Editing a minibinder against a nucleotidyltransferase domain-containing protein

The target was a nucleotidyltransferase domain-containing protein, or possibly one domain of it: MGFKIGLAEKRKERLERELNRLVPEIIRLGVEKIILFGSLSSNEIHKASDIDLVVVQKTKKRFLERLDEFYNYLKPNVAVDIFVYTPEEFNGMKDRNSFIKYALNKGRIIYEK

The starting binder had 89 residues: MSDASEARKILRRMKKQGPSKRIIRSMLRMILMFFAAETGDDPDGAFEYADMSDDELVEVFKRYAERYAKKHGDEDVQELIDVAEELLQ

Predicted structure:
Amino acid sequence: MGFKIGLAEKRKERLERELNRLVPEIIRLGVEKIILFGSLSSNEIHKASDIDLVVVQKTKKRFLERLDEFYNYLKPNVAVDIFVYTPEEFNGMKDRNSFIKYALNKGRIIYEK
Amino acid sequence: MSDASEARKILRRMKKQGPSKRIIRSMLRMILMFFAAETGDDPDGAFEYADMSDDELVEVFKRYAERYAKKHGDEDVQELIDVAEELLQ
């Protein structure tokens, strides 16, 4: 218990440091909203999840182009799930898509333009 | 360019870079979630991304990639599946 608790706290600190690095860079790319969900949002580091983000961005790029651009720009040092949706996609999904509903229900908005 | 072709490019770049399996698994999850959404599916209920084995993730990825190809006529999907399998070996 004690050794595993110490490792969990060190992992949480590493993930929080990485999140603090990522958020300003995501904002620099030009976004409307960032939602943090998953383990860091619940403040429980007992799953293998790292960082989970939904980002709302005004863009004409296709979903996988956004994913490639964000990942290559951000160069995450941990496993970051980052889902970049346009406002239209996000608004159309938030009442119907169980993943987006989960992120809104269990997550928190950490940036809104 | 097709979405399967774009996904394949992403995964081939990851193969060259050699990131951790955790990062590879993260990318595969994001791509499969895209394919699921494009076929009108919600990935297998309340998906807990961290708990799948490598083999389970590849099988789920293959399933949604094949559904996407069937719906959209995307001929590149087999090559994408092959790269995904290689990344997790």

The site spanned the target's strand residues V80 to F83, the helical surface from F63 to N72, a loop around D50 and a patch at S98 and F99. Binder helix 2 ran through the middle, with S26 and R29 making polar contacts to the strand and M27, M30, M33 and F34 covering hydrophobic side chains. Binder helix 1 lay along the target's R62, L64, E65, D68 and N72.

Every structure and outcome here is a computational prediction, and nothing was measured in an assay. Each candidate came from script-chosen edits to the parent, meaning the best binder so far.

With I10->K and M30->F applied to the starting binder, predicted binding fell sharply. Binder I10 had rested against the target's D68, and M30 had reached among its L67, Y71 and D81 to F83. The candidate could not be placed reliably, so there were no new contacts to show which edit mattered.

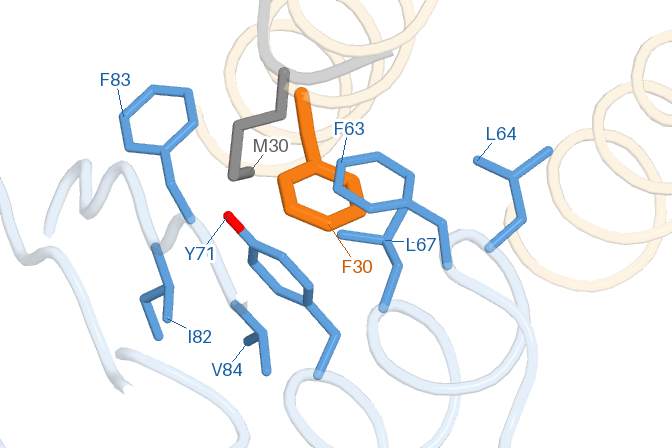
M30->F near target F63, L67, Y71 and F83, with the old side chain gray, the new one orange and target residues blue. Each close-up shows one of several predicted models, with close polar atoms joined by dashes; the text follows the consensus of the predictions, so the two can differ.

The candidate carrying M30->L and F34->I was modelled as a much weaker binder than the parent. Binder I34 still met target F63 and L64, and L30 kept the methionine's partners except target I82. Both positions stayed hydrophobic, so the problem may have been shape, although the contacts hardly accounted for so large a drop.

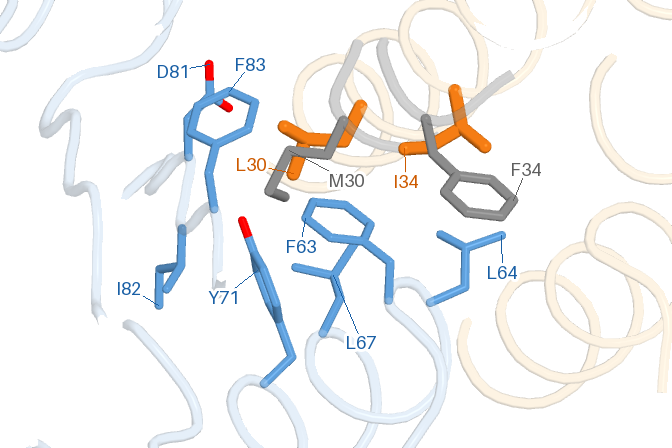
M30->L and F34->I with target F63, L64, L67, I82 and F83.

Next came R22->N, M27->N and A50->T, and the prediction was reduced binding. Binder R22 had formed a salt bridge with target D50, and M27 had covered target L67 and Y71. The short, polar asparagines only grazed the surface, as did the threonine where alanine had sat against target A48. Losing a charge pair and hydrophobic cover together was a plausible cause.

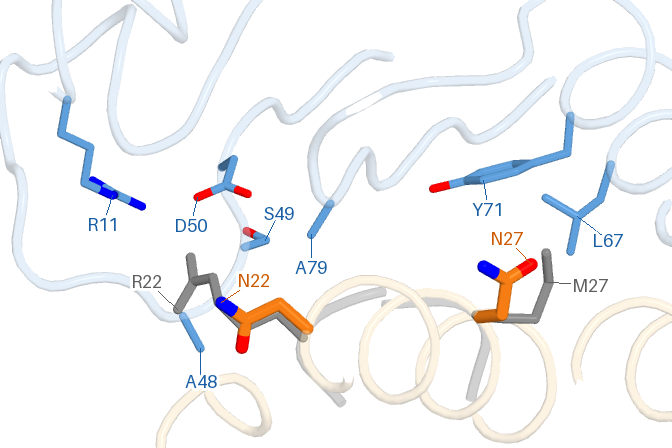
R22->N and M27->N with target A48, D50, L67 and Y71.

When R13->Y and R22->K were applied, computed binding went down. The lysine preserved the salt bridge to target D50, whereas the tyrosine stayed against target N72 but gave up the bridge to D68. That made the lost charge at binder position 13 the likelier cost.

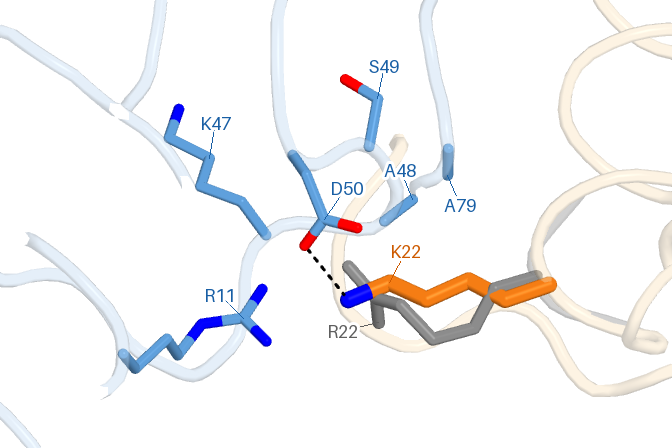
R22->K beside target R11, A48, D50 and A79.

Built with D3->Y and R13->P, the next candidate was predicted to be weaker than the parent. The tyrosine lay against target R62 and L64 in place of a salt bridge to R62, which binder E6 took over. The proline held neither of the arginine's target partners, D68 and N72, and, lacking a backbone NH, may also have disturbed helix 1.

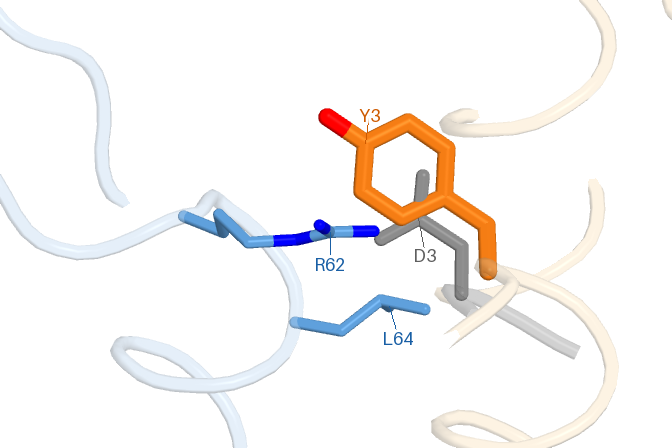
D3->Y beside target R62 and L64.

For K9->R, M30->V and M33->F, the prediction was essentially unchanged binding. Binder R9 formed a salt bridge to target D68, where the lysine had made no lasting contact. The valine exchanged target Y71 for F63, and the phenylalanine covered target F83 and F99 as methionine had. The edits were either individually tolerated or offset one another, and none was carried forward.

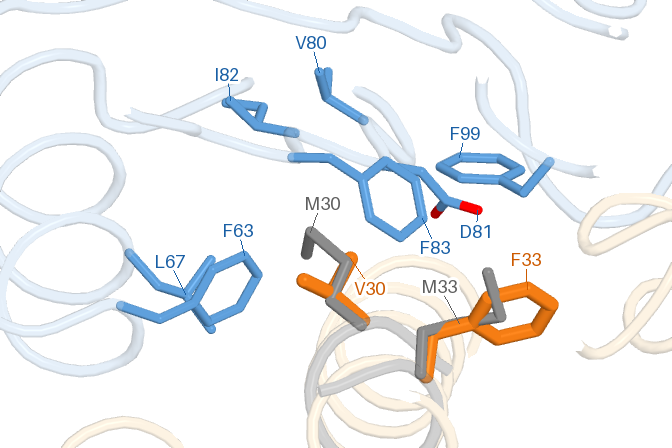
M30->V and M33->F with target F63, L67, F83 and F99.

Applying M27->F and D42->E lowered predicted binding. The phenylalanine kept target L67 and Y71, and the glutamate added a backbone hydrogen bond at target S98. However, binder I23 and S26 came away from target V78 and A79, respectively. Perhaps the rigid ring nudged that end of helix 2 off the surface.

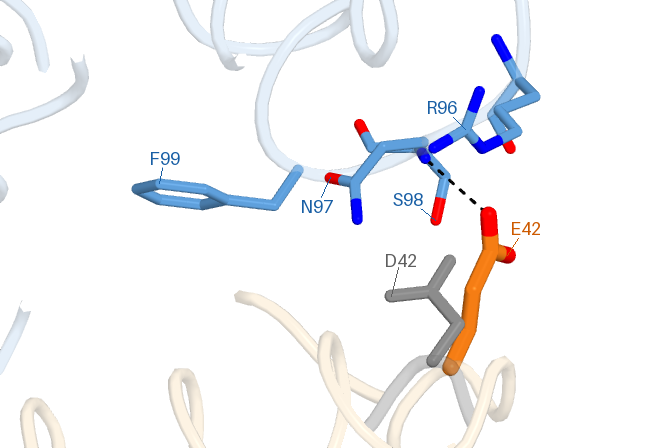
D42->E beside target N97, S98 and F99.

The candidate with R29->P, M30->K and Y49->R was computed to be far weaker than the parent, and it had no dependable placement. Binder R29 had paired with target D81, M30 had occupied largely hydrophobic surroundings, and Y49 had merely brushed target F99. A proline within helix 2 and a charge at the center of the interface were both reasonable suspects.

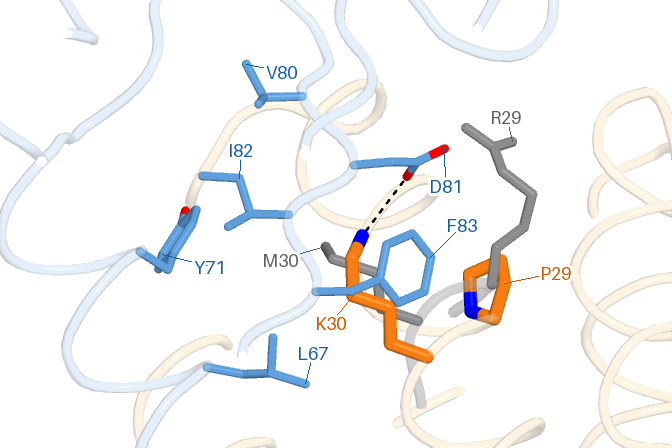
M30->K and R29->P with target L67, Y71, D81 and F83.

I31->W and M33->W came next, with a prediction of greatly reduced binding. In the parent, I31 had only skimmed target L64 and L67, while M33 lay on target F83 and F99. The tryptophans may have been too bulky for this face, but no trustworthy complex emerged to confirm it.

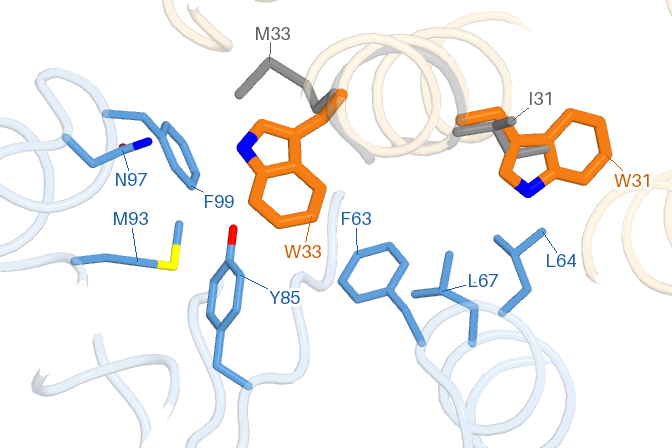
M33->W and I31->W with target F63, L64, L67 and F99.

With R29->K and I31->W applied, modelled binding dropped steeply. The lysine bridged to both D50 and D81 of the target, and the tryptophan reached its L64. Yet the binder shifted: I23 left target V78, and S26 lost both target A79 and its hydrogen bond to the V80 backbone. Both W31 candidates had now fared badly, suggesting that bulk there unseated helix 2.

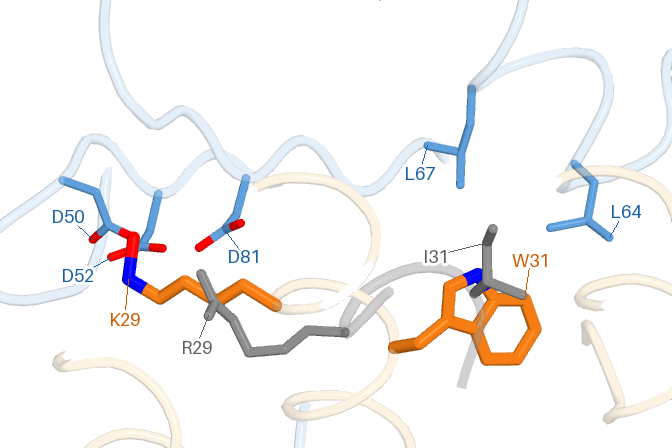
R29->K and I31->W with target D50, L64, L67 and D81.

The R13->Y, R22->E and F34->L candidate was predicted to be much the weaker binder, and its position on the target was uncertain. The edits removed the arginines that had paired with target D68 and D50, along with the ring that covered target F63 and L64. In the parent's arrangement, binder E22 would also have faced the like charge of target D50.

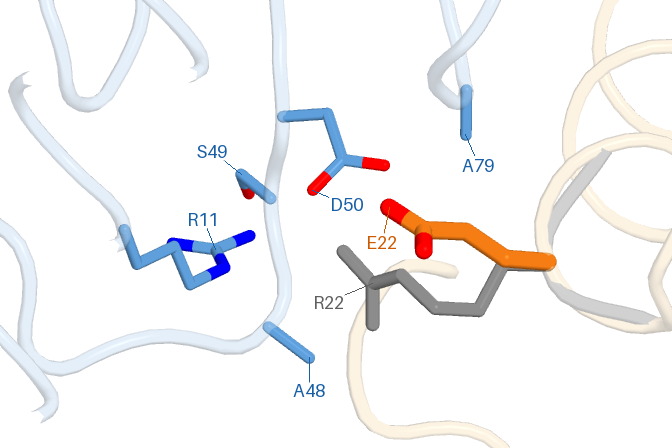
R22->E, laid onto the parent's pose, with target R11, A48 and D50.

For R22->K, P43->G and Y49->S, the computed result was little or no change in binding. The lysine again held target D50 while remaining close to the like charge of target R11. Binder positions 43 and 49 made little or no contact before or after, and binder F47 picked up target F37 and F99. Lysine thus seemed an adequate substitute in this setting, but the parent was retained.

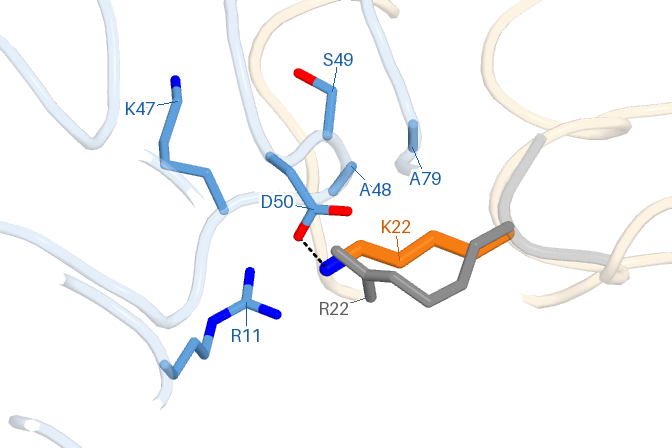
R22->K with target R11, S49, D50 and A79.

Once A7->V, R22->K and I23->L were applied, predicted binding went far down. Binder position 7 only grazed target L64 either way. The leucine met target Y71 instead of V78, and this time the lysine missed target D50 and sat near the positive R14. Binder D42 also lost its hydrogen bond to target S98. Since K22 had been tolerated before, the accompanying edits may have changed how the binder sat.

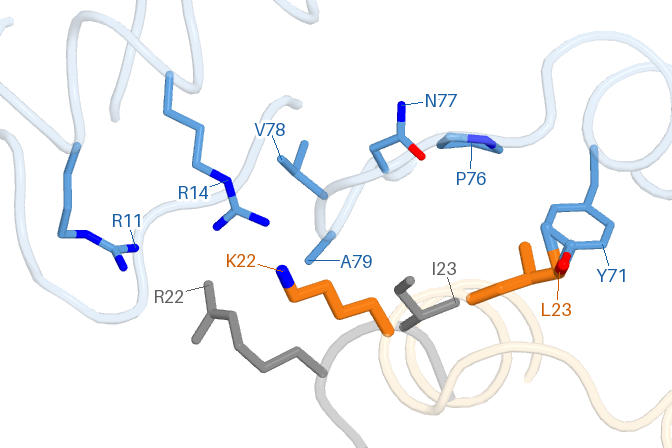
R22->K and I23->L with target R14, Y71, V78 and A79.

A candidate built with D3->L, I10->R and D42->I was modelled as far weaker than the parent. The arginine gained a salt bridge to target D68. Meanwhile, hydrophobic contacts replaced the aspartates' salt bridge to target R62 and hydrogen bond to target S98, and binder F34 lost target L64. The new charge pair apparently could not make up for those losses.

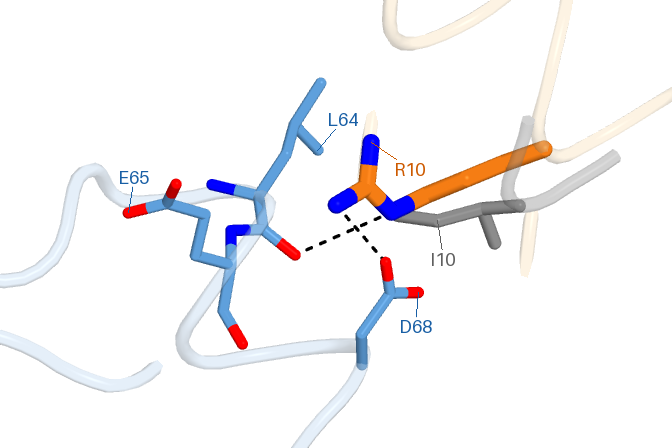
I10->R beside target L64, E65 and D68.

Then came R13->Q and M30->K, predicted to reduce binding severely. The glutamine let go of target D68 and N72. The lysine found a salt bridge to target D81 and a hydrogen bond to the V80 backbone, but still lay against target L67 and F83. Stripping water from a charge in such surroundings is costly, and probably compounded the loss at binder position 13.

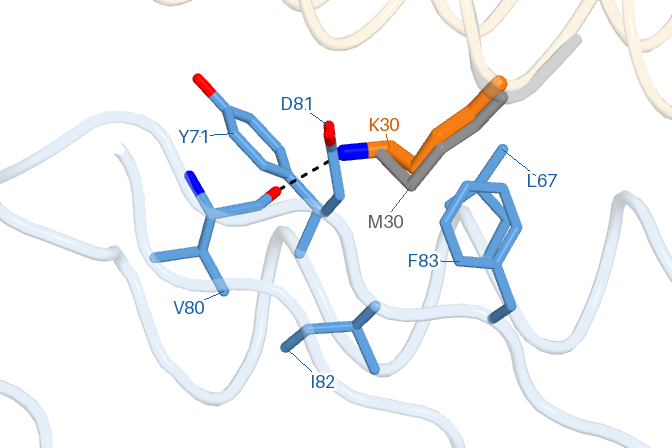
M30->K among target L67, V80, D81 and F83.

With E6->W and M30->F in place, computed binding fell a long way. The tryptophan removed a like-charge pairing with target E65 and extended to D68, while the phenylalanine traded target Y71 for F63. Elsewhere, binder S26 lost target A79, and binder D42 lost target S98. The larger side chains may have fitted locally at the expense of the wider interface.

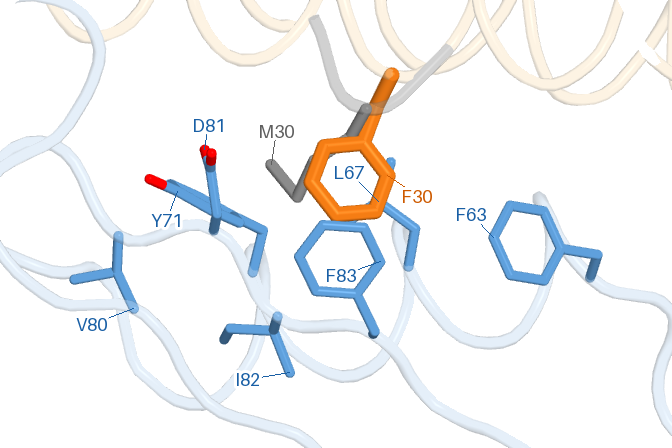
M30->F among target F63, L67, Y71, I82 and F83.

The candidate combining R13->E, M30->R and E48->H was expected to be a much weaker binder, and it gave no reliable complex. Binder E48 had made no stable contact, so suspicion fell on the other edits. One put an acid where arginine had paired with target D68, and the other brought a long, charged side chain toward target L67 and F83.

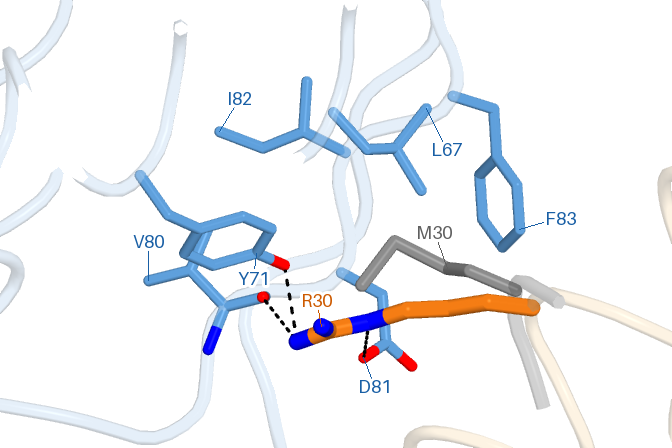
M30->R with target L67, Y71, D81 and F83.

For I23->Q and D44->L, the prediction was enhanced binding. Where isoleucine had simply leaned on target V78, glutamine kept that contact, added A79 and hydrogen-bonded to the backbone of P76 and V78, a natural match between an amide and an exposed loop. Binder D44 had had no steady partner, whereas leucine settled onto target S98, F99 and Y102, a largely aromatic patch. Binder R29 also gained a hydrogen bond to target S49, although S26 and M30 lost target A79 and Y71, respectively. Either edit could have supplied the gain, and both were carried forward in the new parent.

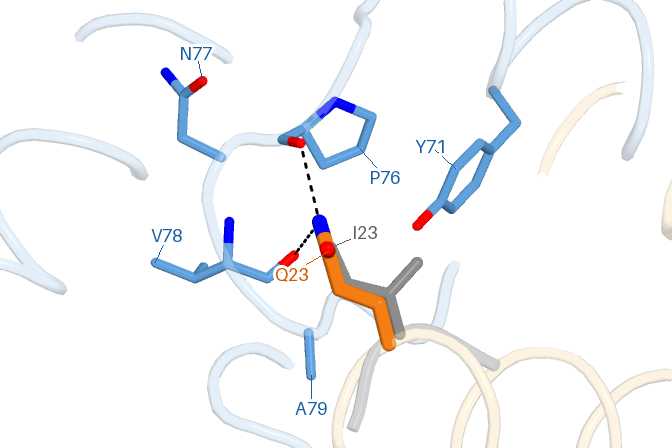
I23->Q beside target P76, N77, V78 and A79.

When R8->L, M30->V and A46->I were applied to that parent, predicted binding went up. The valine exchanged target I82 for F63 while keeping L67, D81 and F83. Binder S26 regained target A79 and F47 reached target D52, while binder P43 left target F99. Positions 8 and 46 made no lasting target contact before or after, but could have acted through the binder's own fold. V30 had also appeared in a neutral candidate, so it could not take the credit alone. All three edits were kept.

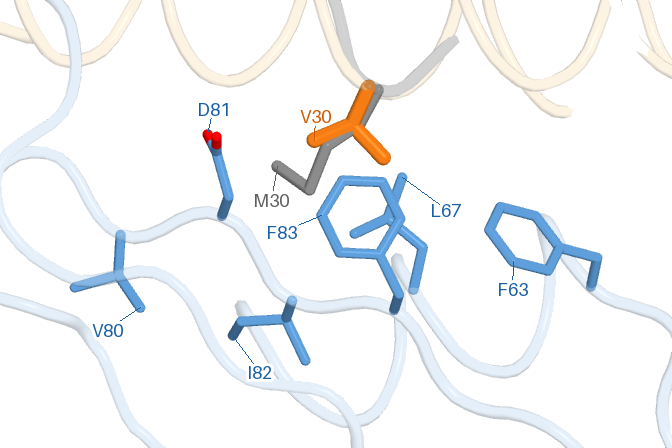
M30->V among target F63, L67, D81 and F83.

That candidate was the best overall, with a confidently modelled interface and stronger predicted binding than the start. It carried R8->L, I23->Q, M30->V, D44->L and A46->I: MSDASEALKILRRMKKQGPSKRQIRSMLRVILMFFAAETGDDPLGIFEYADMSDDELVEVFKRYAERYAKKHGDEDVQELIDVAEELLQ

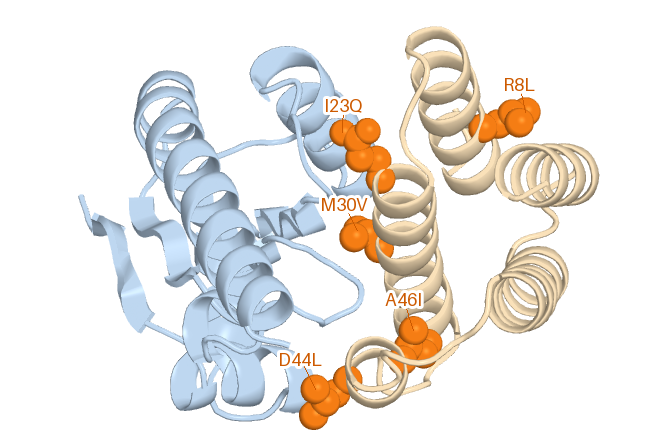
The whole final complex, with the target pale blue, the binder pale orange and side chains that differ from the start as orange spheres.

Taken together, the predictions favored a hydrophobic center on binder helix 2, with M27, V30, M33 and F34 covering the target's F63, L64, L67, Y71, F83 and F99. Because edits always came in groups, the preferences at single positions remained inferences. Position 30 did best as valine or methionine, while every candidate with phenylalanine, leucine, lysine or arginine there fared far worse. Position 33 appeared to tolerate phenylalanine.

Around that center, the predictions favored matched polar partners: binder D3 for target R62, R13 for target D68, a positive residue at 22 for target D50, S26 and R29 for target D81, and D42 for target S98. The best designs added an amide at 23 for the backbone of the target's P76 to V78 loop, and a leucine at 44 for its F99 and Y102, a patch that binder F47 also covered in the end. The predictions argued against replacing R13, putting proline into helix 1 or 2, placing a charge at 30 or a tryptophan at 31, and gaining a local contact at the price of unseating helix 2 from the target's strand.